User: Which surface of the Fe-S metabolism associated domain-containing protein from Actinomycetota does this 91-residue minibinder cover?

Target: MTMPAPLAEVVSDFGEVHGQDKLKLLLEFADELPALPSTLEEAAMEPVPECQSPLFLHVDASDTEHVRLFFSAPAEAPTTRGFASILAAGLDGQSAADILAVPDDFYAELGLAALISPLRLRGMSAMLARIKRRLRATT

Starting binder: VSPDERDRLARELYAEGFAIFKSLVTGYYREMLEKIRTGAPEARTGEGRRRLREEFERFAVAAFHLALENAPESYSPELAREARAFLAQFR

Predicted starting complex, target first:
């Protein structure tokens, strides 16, 4: 298995809808991005400037069998929020090994290339790359 | 290219992004109305219908921002005014 079951389910959900319905699904993910816990502030988080919108990332790998992922992004950047929410839904709580095994280009499976700019897709790739870099640094 | 050609191309690109916004908003509105029409549990009370309306408005704003991300790289006050005028028909 090249990706965790929750992430595979997200990819499958995008495969079941077509055209602008993929954008609708992306906006639903954006609306569902979990809020940061009260103990975590953006100042303690890593910025991801590749997203071209404010996005902050925190990887808690203190338990490598249950990695926690936290994101903060403004409501005015729904593409960025949606991608962060997809990664949260698919990877939060998964083992570091399983996250590291996710293909770097898994986002191509979402089928959004014809619907959103390549610059935004590179932002999603950068989020995953930074998550993996943090995991490699702590394991 | 001439200044007039540049202006025309810019307007065509903004029109494409605005069409995406309108399509998404229309879809969200129809979904809300269908829930009301069919008596979905969340639509059976005044509170539930108010929540559905708030949800529609939130997604309409998100659709505007998403559509701007799919347009050539500039926010425009004119586009924002047109979006607000378009949204007024769903009040």
């Amino acid at each position: 298995m090249t990706m965790p079951a929750p992430l595979a389910e997200v990819v499958s959900d995008f495969g079941e809808v077509h055209g602008q319905d993929k954008l609708k699904l992306l906006l639903e993910f954006a609306d569902e991005l979990p809020a940061l816990p009260s103990t975590l502030e953006e100042a303690a988080m890593e910025p991801v400037p590749e997203c071209q919108s404010p996005l902050f990332l925190h990887v808690d790998a203190s338990d490598t069998e249950h990695v926690r992922l936290f994101f903060s992004a403004p409501a005015e950047a729904p593409t960025t929020r949606g991608f962060a929410s997809i990664l949260a839904a698919g990877l939060d709580g998964q083992s570091a090994a399983d996250i590291l095994a996710v293909p770097d280009d898994f986002y191509a499976e979402l089928g959004l290339a014809a619907l959103i700019s390549p610059l935004r897709l590179r932002g999603m790739s950068a989020m995953l790359a930074r998550i993996k870099r943090r995991l490699r640094a702590t394991t | 290219v001439s200044p007039d050609e540049r202006d025309r191309l810019a307007r065509e690109l903004y029109a494409e992004g605005f069409a995406i916004f309108k399509s998404l908003v229309t879809g969200y509105y129809r979904e809300m109305l269908e829930k009301i029409r069919t008596g979905a549990p969340e639509a059976r009370t005044g509170e539930g219908r108010r929540r559905l309306r708030e949800e529609f408005e939130r997604f309409a704003v998100a659709a505007f921002h998403l559509a701007l991300e799919n347009a050539p790289e500039s926010y425009s006050p004119e586009l924002a005014r047109e979006a607000r005028a378009f949204l007024a028909q769903f009040r």

Reply: It covers a helical face running from target Q20 to D31, plus nearby patches around E76, P78, T79 and L115. Binder helix 1 meets target Q20 and K24, while helix 2 lies across L23, L27 and P78. Every structure and effect described here is a prediction, with no binding measurements behind it.

User: What do S23N and A63W do in the first trial?

Reply: Predicted affinity falls. Binder S23 hydrogen-bonds to target Q20, and binder A63 just grazes target L27. Tryptophan may crowd that spot, but the variant cannot be placed reliably, and either swap could be responsible.

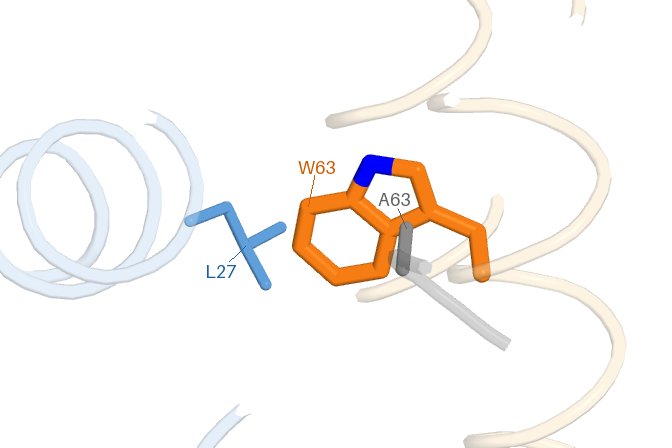
Binder A63W near target L27, overlaid on the earlier pose, with the old side chain gray, the new one orange and the target blue. The close-ups each come from a single predicted structure, whose polar contacts are dashed; the text follows the consensus of the predictions, so the two can differ.

User: How about E31Y with N70V?

Reply: This pair is predicted to bind worse. Binder E31 forms a salt bridge with target K24, and binder N70 hydrogen-bonds to the backbone of target L115. The new arrangement is uncertain, but tyrosine lacks the charge and valine the amide those contacts use.

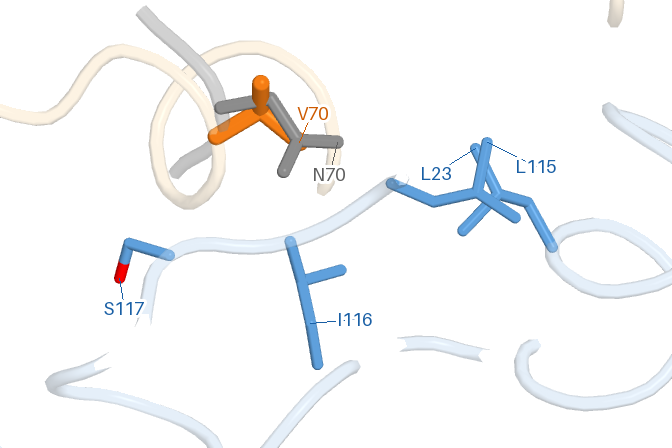
Binder N70V with target L23, L115, I116 and S117.

User: And D7E?

Reply: Predicted affinity rises, and this becomes the working design. Neither acidic side chain at this helix 1 position keeps in contact with the target, so the contacts leave the gain unexplained.

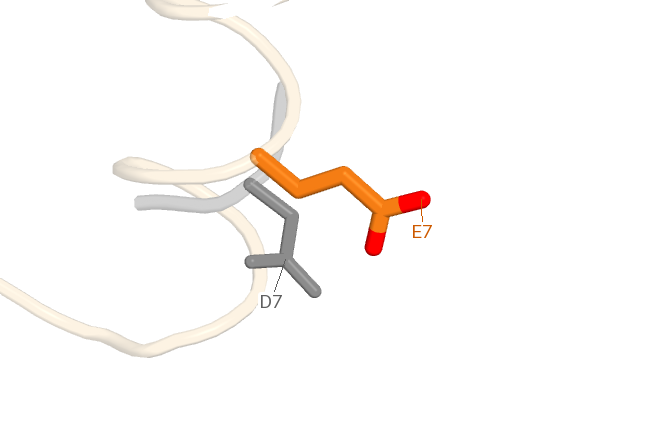
Binder D7E, with no target residue close enough to show.

User: What happens with E69K?

Reply: Predicted affinity decreases sharply. Binder E69, on helix 2, rests against target P78 and R120 and hydrogen-bonds to T79, including its backbone. No dependable pose emerges for lysine, which cannot accept hydrogen bonds and may be repelled by R120.

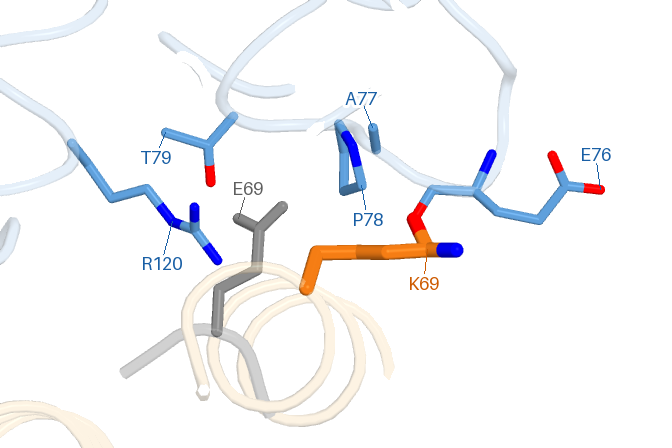
Binder E69K among target P78, T79 and R120.

User: What does L66I do?

Reply: It is predicted to bind much worse. Binder L66 sits against target L23 and L27, a hydrophobic patch. Isoleucine is just as oily but branches closer to the backbone, so shape probably matters here, although the variant's placement is unresolved.

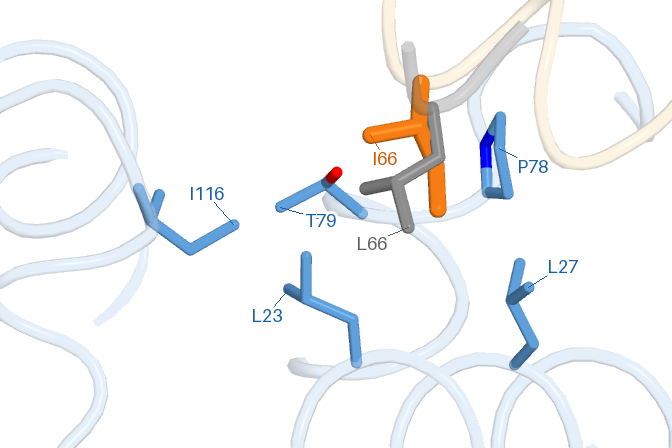
Binder L66I with target L23, L27, P78 and I116.

User: Back at position 69, how does E69L fare?

Reply: Predicted affinity falls steeply, with no trustworthy pose. Leucine brings no positive charge, so repulsion cannot account for both swaps at this site. The likelier common cause is losing the carboxylate that accepts hydrogen bonds from target T79.

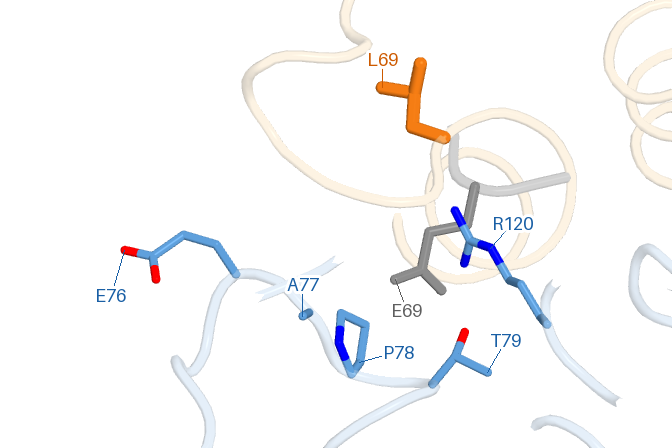
Binder E69L beside target P78, T79 and R120.

User: What about E55K together with N70Q?

Reply: Predicted affinity increases greatly, and both swaps join D7E in the working design. On helix 2, binder E55 has no lasting target contact, whereas K55 forms a salt bridge with target E32. Binder N70 only brushes target L115, I116 and S117 in the D7E design, and Q70 brushes just L115. Elsewhere, binder L24 gains packing against target Q20, and binder Y28 against target E28. Facing an acidic residue with a positive charge plausibly helps, but this trial does not separate the swaps.

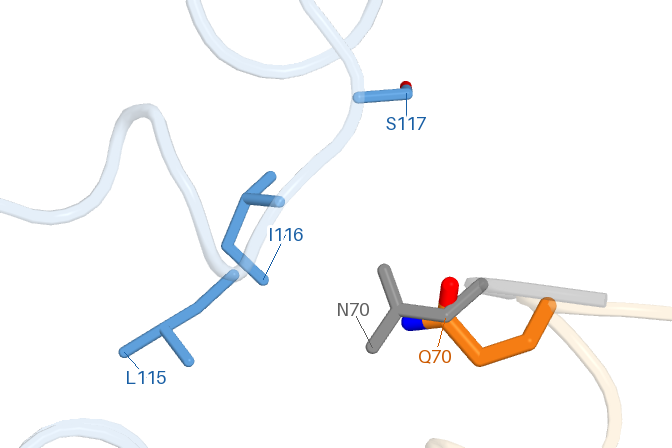
Binder N70Q next to target L115, I116 and S117.

User: How do A62Y and H65R turn out?

Reply: The variant is predicted to bind far worse. Binder A62 lightly touches target L27 and P78, while binder H65 lies against target E76 and P78. Both replacements are larger and could crowd helix 2 off the surface, but the new geometry is unclear.

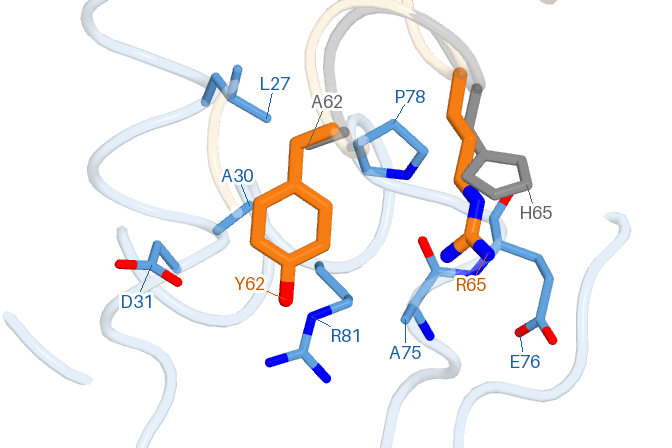
Binder A62Y and H65R with target L27, D31, E76 and P78.

User: And E31Y paired with K55H?

Reply: There is a large fall in predicted affinity. Binder E31 and K55 form salt bridges with target K24 and E32, respectively. Tyrosine and a mostly neutral histidine would probably give up both, though the variant has no reliable pose to confirm this.

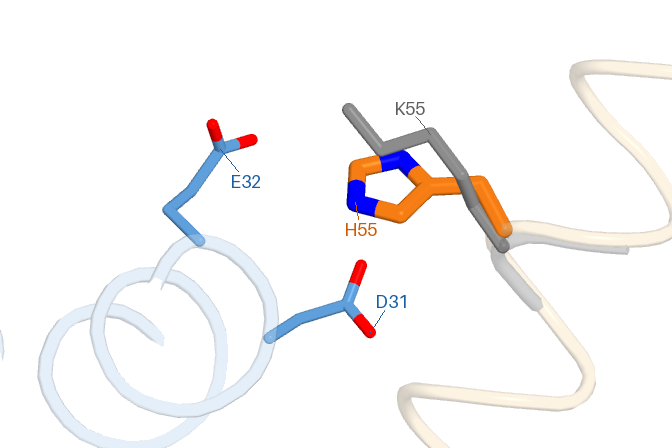
Binder K55H overlaid on the earlier pose, near target D31 and E32.

User: What comes of K55I with Q70R?

Reply: Predicted affinity decreases greatly. Binder I55 loses the salt bridge to target E32, while binder R70 turns a glancing contact with target L115 into a hydrogen bond to its backbone. The lost charge pair may outweigh the new bond, or arginine may carry a cost of its own.

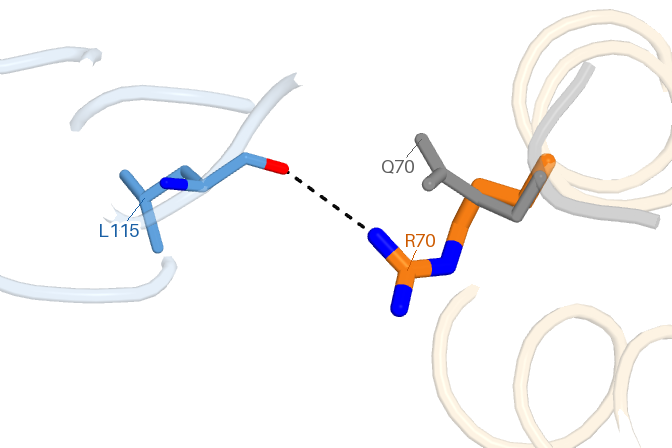
Binder Q70R beside target L115.

User: What is the effect of L9A?

Reply: Predicted affinity stays about level, so the working design keeps L9. Neither residue at this helix 1 position engages the target steadily. Binder E69 gains packing against target T79, while binder Y28 loses its packing against target E28.

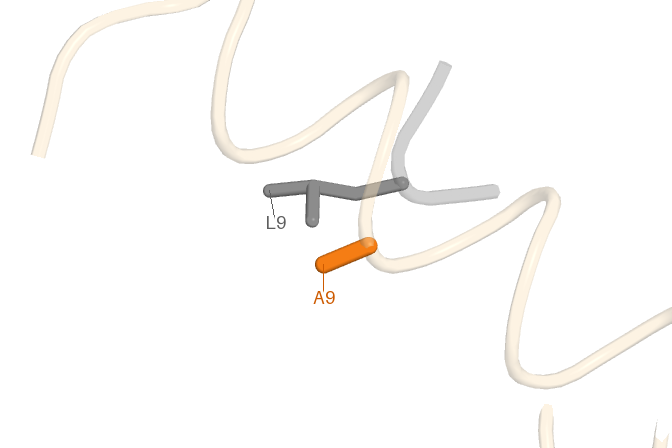
Binder L9A, with the old binder overlaid on the new pose and no target residue nearby.

User: How about E31Q and F59D?

Reply: Together they are predicted to bind much worse. Binder E31 pairs with target K24, and binder F59 presses against target K24 and L27. The variant's position is uncertain, but glutamine removes a charge and aspartate replaces an aromatic ring with a small, charged group. Either could be costly.

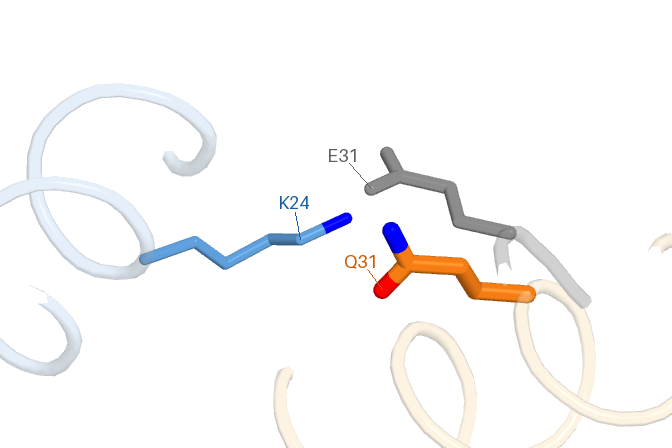
Binder E31Q next to target K24.

User: What does K55A do alone?

Reply: Predicted affinity falls sharply. Alanine cannot reproduce the salt bridge from binder K55 to target E32, and no convincing pose results. This single swap shows that the working design depends on the lysine, most likely for its charge and reach.

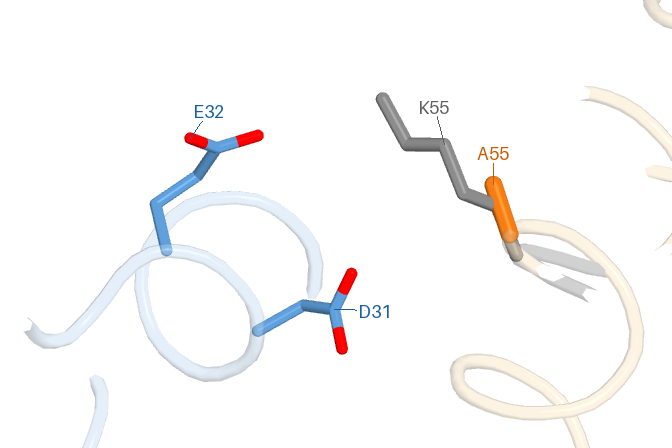
Binder K55A superimposed on the earlier pose, by target D31 and E32.

User: And H65L?

Reply: A large decrease in predicted affinity follows. Binder H65 lies against target E76 and P78, where a flat, polar ring may suit both the acidic neighbour and the proline. Leucine offers neither feature, and its placement cannot be settled.

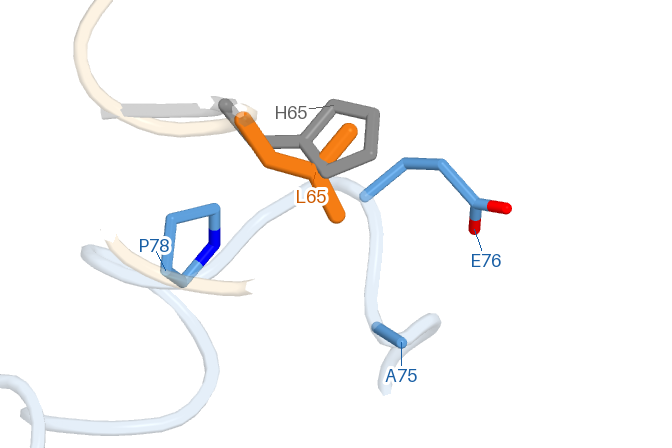
Binder H65L laid over the earlier pose, with target A75, E76 and P78.

User: What happens with S23Y?

Reply: It is predicted to bind better, and Y23 enters the working design. Serine hydrogen-bonds to target Q20, whereas tyrosine packs against target Q20 and D21 and hydrogen-bonds to D21, so its longer reach may help. Binder A62 also settles against target L27, while packing is lost between binder L24 and target Q20, and between binder E69 and target P78.

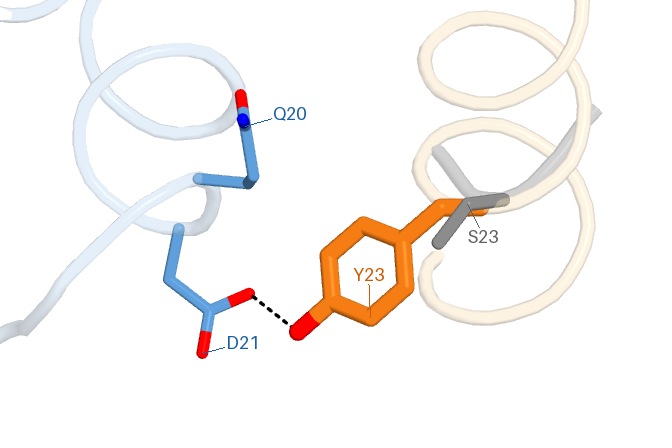
Binder S23Y beside target Q20 and D21.

User: How does the trial of F59D with L66Y go?

Reply: Predicted affinity decreases steeply. In the working design, binder F59 covers target K24 and L27, and binder L66 meets target L23. Aspartate probably suits this hydrophobic patch poorly, and tyrosine may be too bulky. The pose is doubtful, and neither swap is isolated.

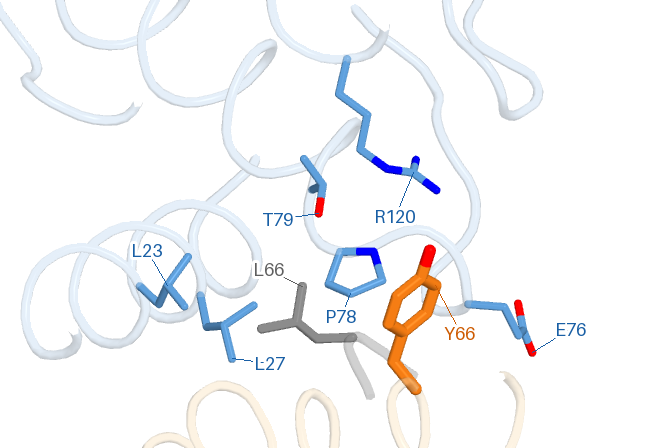
Binder L66Y overlaid on the earlier pose, among target L23, L27, P78 and T79.

User: What about V1M with Y23S?

Reply: Predicted affinity increases, and the working design takes both swaps. Binder residue 1, in a loop, makes no steady target contact before or after. Binder S23 trades tyrosine's contacts for the hydrogen bond to target Q20. Binder L24 and E69 regain their packing against target Q20 and P78, respectively, and binder Q70 now hydrogen-bonds to the backbone of target L115. Since S23Y alone is also favorable, serine is not clearly the better residue, and the contacts do not explain what methionine adds.

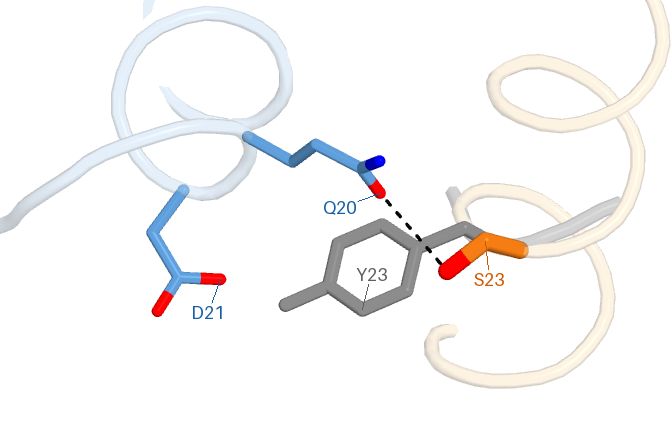
Binder Y23S near target Q20 and D21.

User: And H65Y?

Reply: This variant is predicted to bind worse, so H65 stays. Tyrosine packs against target E76 and P78 just as histidine does, so the contacts give no clear reason. The larger ring may simply fit less well.

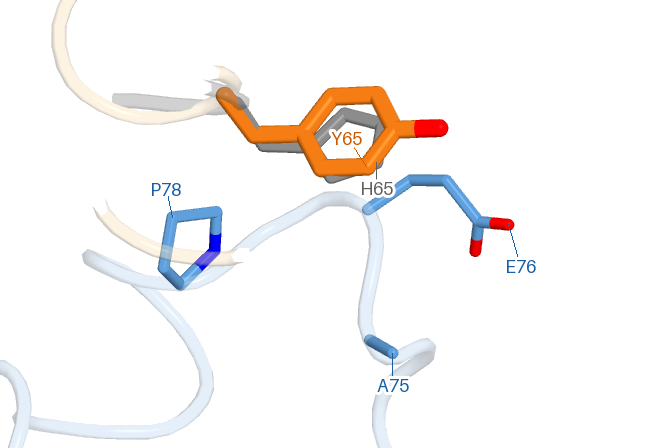
Binder H65Y with target A75, E76 and P78.

User: Which design comes out best overall?

Reply: The one carrying V1M, D7E, E55K and N70Q, which is predicted to bind far better than the start and has a confidently modelled interface.

Its sequence: MSPDERERLARELYAEGFAIFKSLVTGYYREMLEKIRTGAPEARTGEGRRRLREKFERFAVAAFHLALEQAPESYSPELAREARAFLAQFR

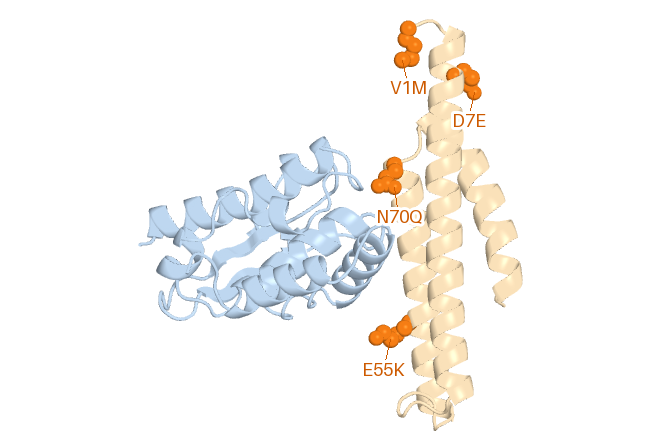
The whole final complex, with the target pale blue, the binder pale orange and side chains that differ from the start as orange spheres.

User: What does this target want from a binder?

Reply: The predictions favor a closely fitted hydrophobic centre, with binder L24, F59, A62 and L66 covering target L23, K24 and L27. Position 66 prefers leucine even over isoleucine. Binder I20 adds packing against target Q20, and binder Y28 against target K24 and E28.

Around that centre, they favor complementary charges. Single swaps give the strongest support to binder K55, opposite target E32, and binder E69, which hydrogen-bonds to target T79 and, in the best design, forms a salt bridge with target R120. Binder E31 pairs with target K24, and binder R58 with target D31, though neither is tested alone. Histidine is the preferred residue among those tried at binder 65, against target E76 and P78. Binder 23 accommodates serine or tyrosine near target Q20, and binder Q70 offers an amide to the backbone of target L115.

The predictions argue against removing the charges at binder 55 and 69 or reshaping the side chains at 65 and 66. Bulky aromatics at binder 62 or 63, aspartate at 59 and neutral residues at 31 also look unfavorable, although that evidence comes only from paired swaps.